Client: The target is a peptide-methionine (R)-S-oxide reductase from Pseudomonadota, possibly just one domain of it: MALAQKIEKLVLSDKEWRMKLTEKQFKILRKEGTEKPWSSPLNDEKREGVYHCAGCDLALFTSEMKYDSGTGWPSFYTHIEDALETKLDFKLIVPRTEYHCARCGGHQGHVFKDGPEPTGQRWCNNGEALRFVPHEKG

The starting nanobody, numbered sequentially like the target, is: QVQLVESGGGLVQPRGSLRLSCAASGFTSSVFFYSWYRQAPGKEREMVSTINIRGNRTNYSDSVKGRFTISRDNAKNTVYLHMNSLKPEDTAVYYCNAEDGTLYPWGQGTQVTVSS

A model of the two together, with the target as the first chain:
């Protein structure tokens, strides 16, 4: 059951973020770094559960949204409503669509149009930017 | 209602010790992260210590490292700040903050005064 509350923004300084995040997390969430492909154990994560922002713990994806894209990064065909915001990213010659956590602004990855049904989208996420919370068997 | 209640502040002599407590109630899920902040008169609020959900990763600002210890008791939903070797510069209102993925409430604060 999701609460229908407006997401309150979490704004911290870089100094404060360095006290909350590991160095690896900081470089990705706050400085738009990208982990090496095939480096995240979440590539092989198959349990039912929820993927949260590693910076602020906002729920971003459920396990049902995850699929094996073969790219070496955790990939999702959609996201939890209102959990992400996007912007254009001009670092490459062809612009990409960057996305980040709607609460804390932590960089998560890029979204592409080469994904599976029903959305055709691939939300390509750094595993270091996520915390997986498995469902308890009920 | 989600609430944080700090306690344990007071007046202490230099090189003394205090133990702050912050009791959390009303959260529907485990608290993801606790932080202690402080704010002295005329100064910006600063984050002084943090602890993660498992309690196995802690951090401290340079100004308190080696003197303060943060801990949490998940059964009681309480976070502590053990402050040793206190200095007049530690005089401030101390606030706890908790996060559960949707909310990050603040306590009302507890005054710590280290006599000069």
């Amino acid at each position: 059951m999701a609460l229908a509350q407006k997401i309150e923004k979490l704004v911290l300084s870089d100094k404060e973020w360095r006290m909350k995040l590991t160095e690896k997390q900081f470089k990705i969430l706050r400085k738009e770094g990208t982990e090496k492909p095939w480096s995240s154990p979440l590539n092989d994560e198959k349990r039912e559960g929820v993927y949260h922002c590693a910076g602020c713990d906002l729920a971003l994806f459920t396990s049902e949204m995850k699929y094996d894209s073969g790219t070496g990064w955790p990939s999702f065909y959609t996201h939890i409503e209102d959990a992400l915001e996007t912007k254009l990213d001009f670092k490459l010659i062809v612009p990409r669509t960057e996305y980040h956590c709607a609460r804390c602004g932590g960089h998560q990855g890029h979204v592409f149009k080469d994904g599976p049904e029903p959305t055709g989208q691939r939300w390509c996420n750094n595993g270091e930017a996520l915390r997986f919370v498995p469902h308890e068997k009920g | 209602q989600v609430q944080l209640v700090e306690s344990g502040g007071g007046l202490v002599q230099p090189r003394g010790s205090l133990r702050l407590s912050c009791a959390a109630s009303g959260f529907t899920s485990s608290v993801f992260f606790y932080s202690w902040y402080r704010q002295a008169p005329g100064k910006e609020r600063e984050m002084v210590s943090t602890i993660n959900i498992r309690g196995n990763r802690t951090n401290y600002s340079d100004s308190v490292k080696g003197r303060f210890t943060i801990s949490r008791d998940n059964a009681k939903n309480t976070v502590y700040l053990h402050m040793n070797s206190l200095k007049p510069e530690d005089t401030a209102v101390y606030y706890c903050n908790a996060e559960d993925g949707t909310l990050y409430p603040w306590g009302q604060g507890t005054q710590v005064t280290v006599s000069s």

Consultant: Every structure and binding effect I describe is a model prediction and should not be taken as an experimental finding.

Client: How is binding affected by D100E with Y104L?

Consultant: Hardly at all, by the prediction, so the starting design remains our template. Both mutations are in CDR3. The binder's D100 only grazes target D57, and the longer glutamate finds no lasting partner. Leucine at 104 rests against target L10 and R103 as the tyrosine does, which suggests that a nonpolar side chain can serve there without a ring.

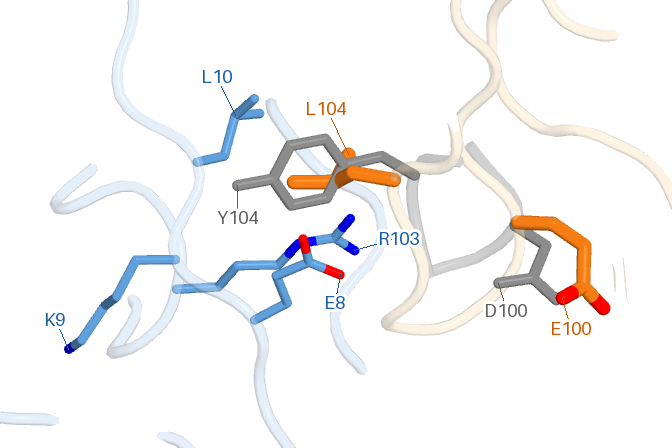
Y104L and D100E near target E8, K9, L10 and R103, with old side chains in gray, new ones in orange and target residues in blue. The close-ups each come from a single predicted structure, whose polar contacts are dashed; some don't hold up in repeat predictions, and the text doesn't count them.

Client: I'm worried F32H with T102I might wreck binding. Should I be?

Consultant: Yes, binding is predicted to worsen sharply. In CDR1, the binder's F32 lies across target G55, C56, D57 and R131. Histidine keeps D57 and R131, even hydrogen bonding to the latter, but leaves G55 and C56. In CDR3, I102 makes a backbone hydrogen bond to target R103, which T102 only brushes, while binder G101 loses its own bond to that arginine. The smaller, more polar ring may be the trouble, though this pair cannot establish that.

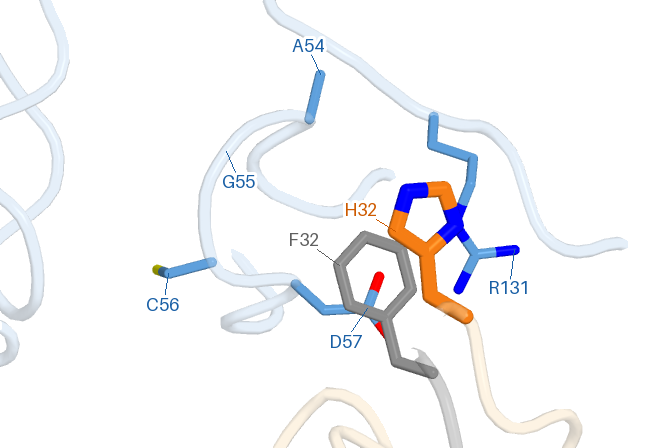
F32H beside target A54, G55, C56, D57 and R131.

Client: Explain how I53R changes binding to the target.

Consultant: It erodes predicted binding. The binder's I53, in CDR2, makes only glancing contact with target R131. Arginine forms a salt bridge with target D57, but also brings its positive charge close to R131. The repulsion probably outweighs the new bridge.

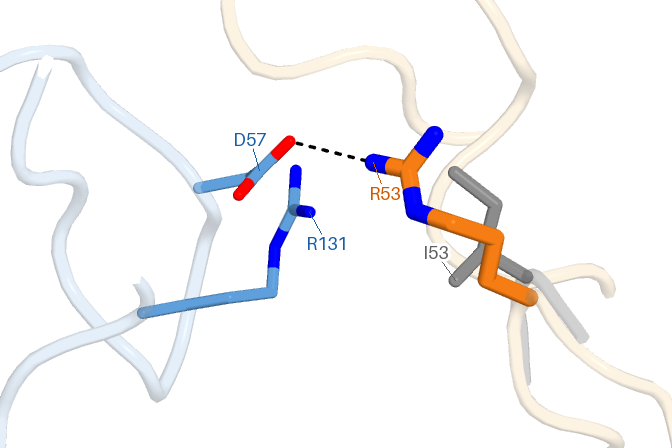
I53R with target D57 and R131.

Client: Is the L103Y variant a stronger binder than the template?

Consultant: No, they are predicted to be about equivalent, so the template stays. The binder's L103, in CDR3, only skims target R103, and tyrosine makes no consistent contact. Elsewhere, binder Y104 gains a hydrogen bond to the backbone of target C56, and framework M47 loses touch with target K20. The side chain at 103 seems to contribute little.

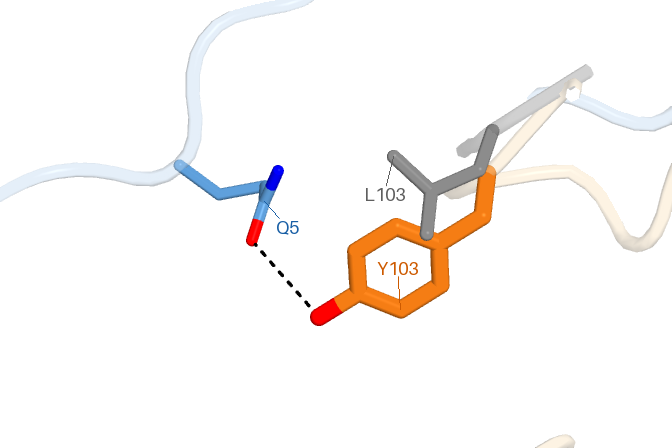
L103Y with target Q5.

Client: What do T102S and L103A together do to binding?

Consultant: Very little in the model, and neither is kept. Both original side chains are marginal to the interface. The binder's S102 brushes target E8 and R103, A103 bonds to that arginine through its backbone, and Y104 shifts from target R103 to L12. A backbone bond needs no large side chain, which may be why trimming is tolerated here.

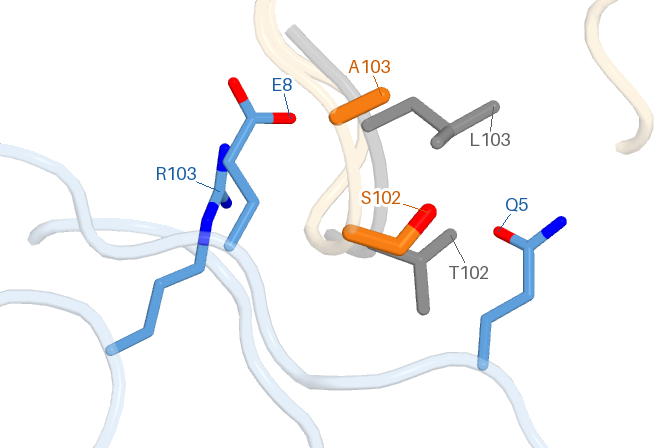
T102S and L103A near target Q5, E8 and R103.

Client: Should I worry that F32M with F33W will damage binding?

Consultant: Yes, the predicted loss is large. Methionine at 32 still covers target G55, C56 and D57, and trades R131 for A54. Tryptophan at 33, also in CDR1, leans on target K20 as the phenylalanine does. Binder T50 loses its nonpolar contact with target M19, and CDR3 adjusts its contacts. So much survives that the contacts don't explain a drop this size, and I can't assign it to either mutation.

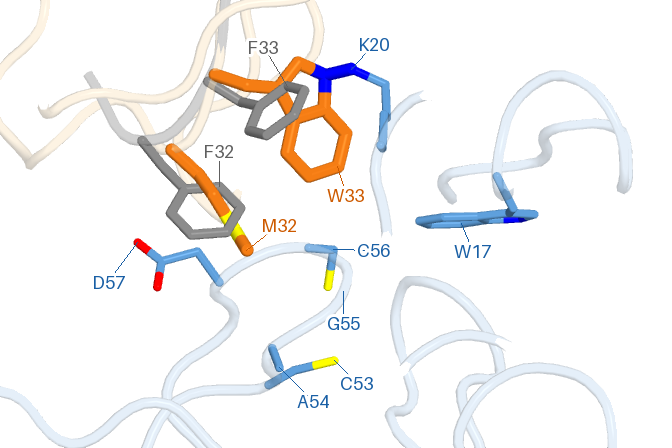
F32M and F33W among target W17, K20, C53, A54, G55, C56 and D57.

Client: Briefly, how does R57E change binding?

Consultant: It severely erodes predicted binding. In the template, this CDR2 arginine hydrogen bonds to the backbone of target K20 and lies against T22. With glutamate, the model cannot place the nanobody reliably, so there are no new contacts to read. Glutamate is shorter and cannot donate a hydrogen bond to a backbone carbonyl, so the lost reach or the reversed charge could be responsible.

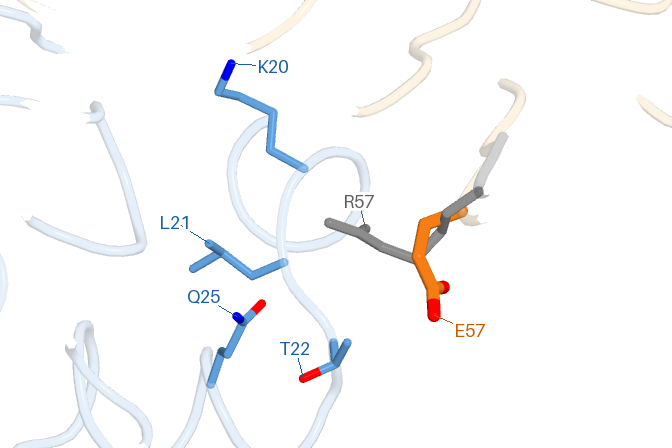
R57E near target K20, L21, T22 and Q25.

Client: Does the variant with F32P and Y104D bind more strongly than the template?

Consultant: No, it is expected to be far weaker, and its position on the target is uncertain. It gives up both the binder's F32 ring, over target G55 to D57 and R131, and the Y104 ring, against target L10 and R103. Proline may distort CDR1, and aspartate is a poor partner for a leucine. Either could be costly.

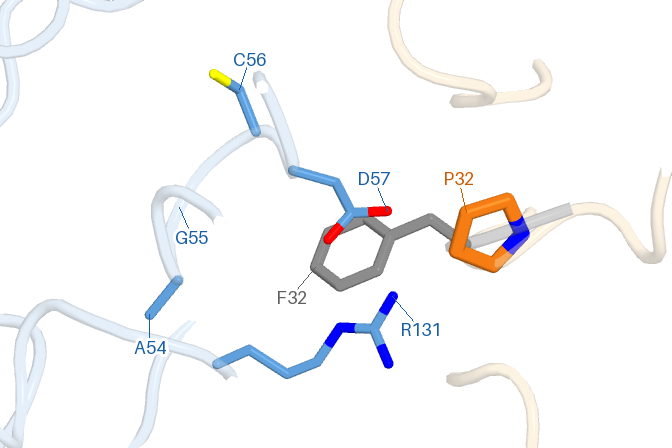
F32P, with the variant laid onto the template's pose, beside target A54, G55, C56, D57 and R131.

Client: How is binding affected by G101S?

Consultant: Positively, according to the prediction, and this variant becomes the template. Serine keeps the glycine's backbone hydrogen bond from CDR3 to target R103 and adds contact with target D57. Binder E99, already paired with target K20, gains a salt bridge to R103, and binder L103 bonds to that arginine through its backbone. Framework Y37 gains a hydrogen bond to target E16, while binder Y104 leaves R103 and sits on L10 and L12. Serine is less flexible than glycine, so it may steady the loop as well as fill a small gap.

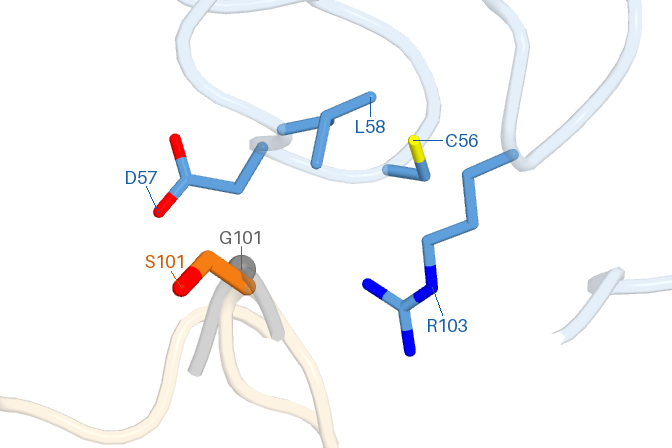
G101S with target C56, D57, L58 and R103.

Client: I'm worried about F33Y with Y104H. Could they hurt binding?

Consultant: Yes, binding is predicted to worsen. Tyrosine at 33 stays against target K20 and adds a hydrogen bond to its backbone. Histidine at 104 keeps target L10 but leaves L12, touching E8 and hydrogen bonding with E8 and K9. Binder T102 also bonds to E8. Meanwhile, binder F32 loses target G55, and binder E99 loses its bridge to R103. The new hydrogen bonds apparently don't make up for those losses, though either mutation could be the cause.

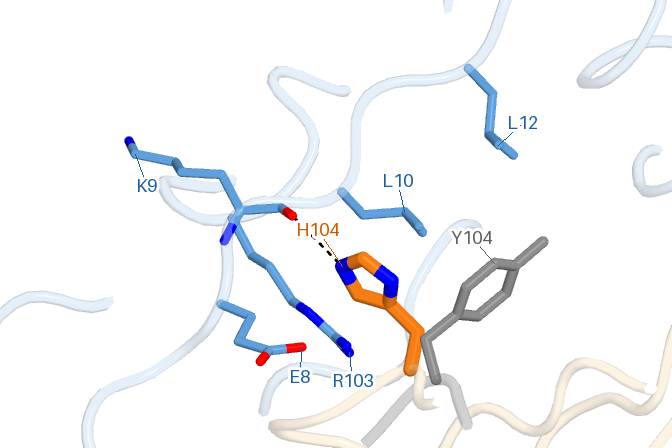
Y104H near target E8, K9, L10, L12 and R103.

Client: Explain how F32H on its own changes binding.

Consultant: It erodes predicted binding heavily. Of the target residues under the phenylalanine, histidine keeps only D57, losing G55, C56 and R131. Binder T102 and Y104 gain backbone bonds to target E8, but the links from binder Y37 to E16, E99 to R103 and S101 to D57 disappear. Here the mutation is isolated, and it suggests that the broad, nonpolar ring helps seat the whole nanobody.

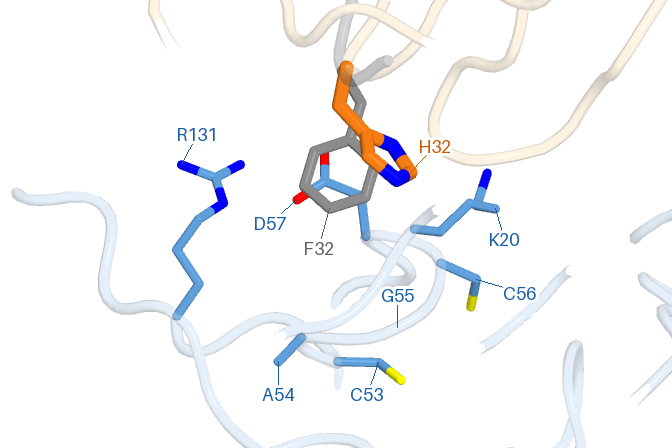
F32H with target K20, C53, A54, G55, C56, D57 and R131.

Client: Is the variant with F32Y and R57Y a stronger binder than the template?

Consultant: No, it is predicted to be much weaker, with no dependable binding arrangement. Tyrosine at 32 keeps a ring, but its hydroxyl may not fit the target patch around C56. At 57, the binder loses the arginine that reaches target K20 and T22. Both positions have proved sensitive alone, so I can't divide the blame.

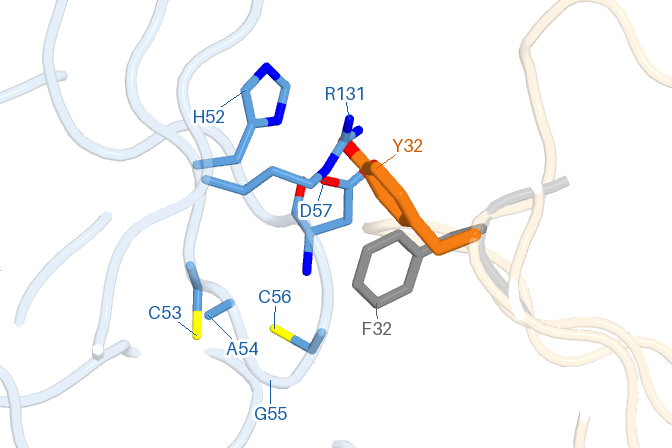
F32Y, with the variant overlaid on the template's pose, near target H52, C53, A54, G55, C56, D57 and R131.

Client: What effect does F33L have on binding?

Consultant: A strongly negative one in the model, which no longer settles on a complex. The binder's F33 rests on target K20, and a flat aromatic face suits both lysine's carbon chain and its charged tip. Leucine offers no such face. Still, the tryptophan and tyrosine variants also fare poorly, each alongside another mutation, so I can't say that any ring will do.

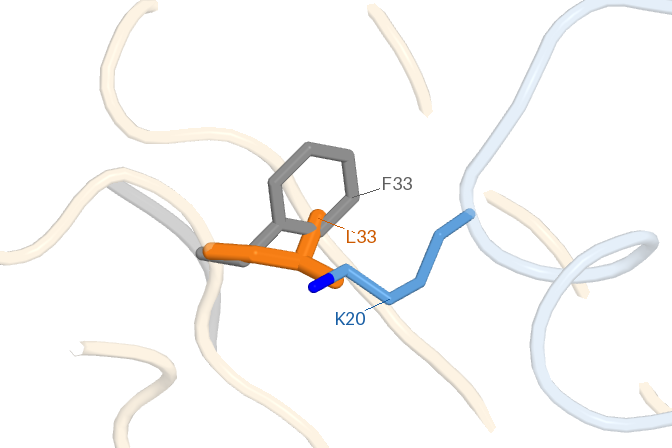
F33L, with the variant superimposed on the template's pose, beside target K20.

Client: Should I be concerned that L103K with Y104D will spoil binding?

Consultant: Yes, predicted binding falls steeply, and no trustworthy placement emerges. In the template, binder L103 bonds through its backbone to target R103, and Y104 covers target L10 and L12. Lysine could bring a like charge near that arginine, while aspartate replaces a ring with a charge beside leucines. Both variants containing Y104D fare badly, which makes it a suspect, but it never appears alone.

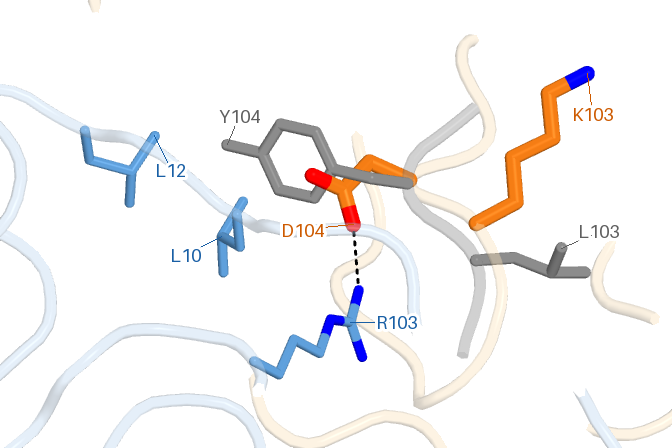
L103K and Y104D with target L10, L12 and R103.

Client: How do F32N and F33Y change binding?

Consultant: They greatly reduce predicted binding. Asparagine at 32 touches and hydrogen bonds to target D57 but leaves G55, C56 and R131. Tyrosine at 33 again rests on target K20 and bonds to its backbone. Bonds appear from binder N59 to target M19 and from T102 and Y104 to target E8, while binder Y37 loses E16, T50 its nonpolar contact with M19, and E99 its bridge to R103. The resemblance to F32H points toward the missing ring, though F33Y may contribute.

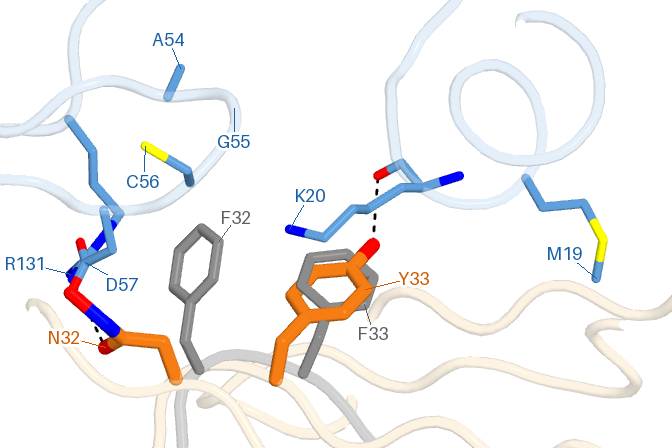
F32N and F33Y near target M19, K20, A54, G55, C56, D57 and R131.

Client: Is the variant with T50V and E99L a stronger binder than the template?

Consultant: Yes, it is predicted to be stronger, and both mutations are kept. In CDR2, valine gives up the threonine's hydrogen bond to the backbone of target M19, but nestles against both M19 and K20. In CDR3, leucine gives up the glutamate's salt bridges to target K20 and R103 and meets L10 and C56. Binder S35 now hydrogen bonds to K20, N59 bonds to the M19 backbone, and F32 extends to target A54. Burying nonpolar surface probably pays here, with other residues supplying polar partners, but neither mutation can take the credit alone.

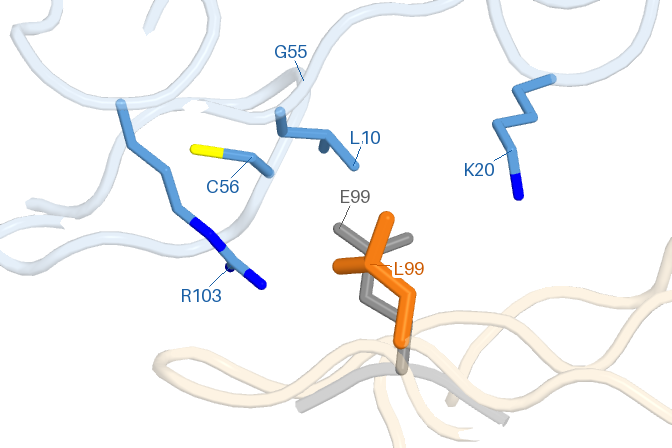
E99L among target L10, K20, G55, C56 and R103.

Client: Which design comes out best overall?

Consultant: The one carrying T50V, E99L and G101S, which has a confidently modelled interface and is predicted to bind far better than the start: QVQLVESGGGLVQPRGSLRLSCAASGFTSSVFFYSWYRQAPGKEREMVSVINIRGNRTNYSDSVKGRFTISRDNAKNTVYLHMNSLKPEDTAVYYCNALDSTLYPWGQGTQVTVSS

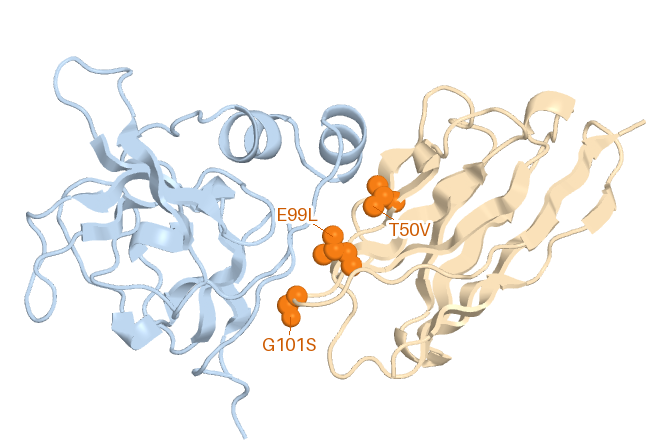
The whole final complex, with the target in pale blue, the binder in pale orange and the side chains that differ from the start as orange spheres.

Client: So what does this target want from a binder?

Consultant: The predictions favor phenylalanine at binder position 32, over target A54 to D57 and R131, and at 33, against target K20, along with arginine at 57 beside target T22. They favor valine at 50 on target M19 and K20 together with leucine at 99 on L10 and C56. Serine suits 101, where the binder's backbone bonds to target R103. Position 104 seems to need nonpolar bulk, such as tyrosine, by target L10 and L12. Binder S35, Y37 and N59 supply hydrogen bonds to target K20, E16 and M19 respectively, and M47 rests on E16 and M19.

Binder positions 100, 102 and 103 tolerate some change, with no predicted gain. The predictions argue against replacing F32, against leucine at 33, glutamate at 57 and arginine at 53, and less certainly against histidine or aspartate at 104. They do not favor extra hydrogen bonds that come at the cost of close nonpolar contact.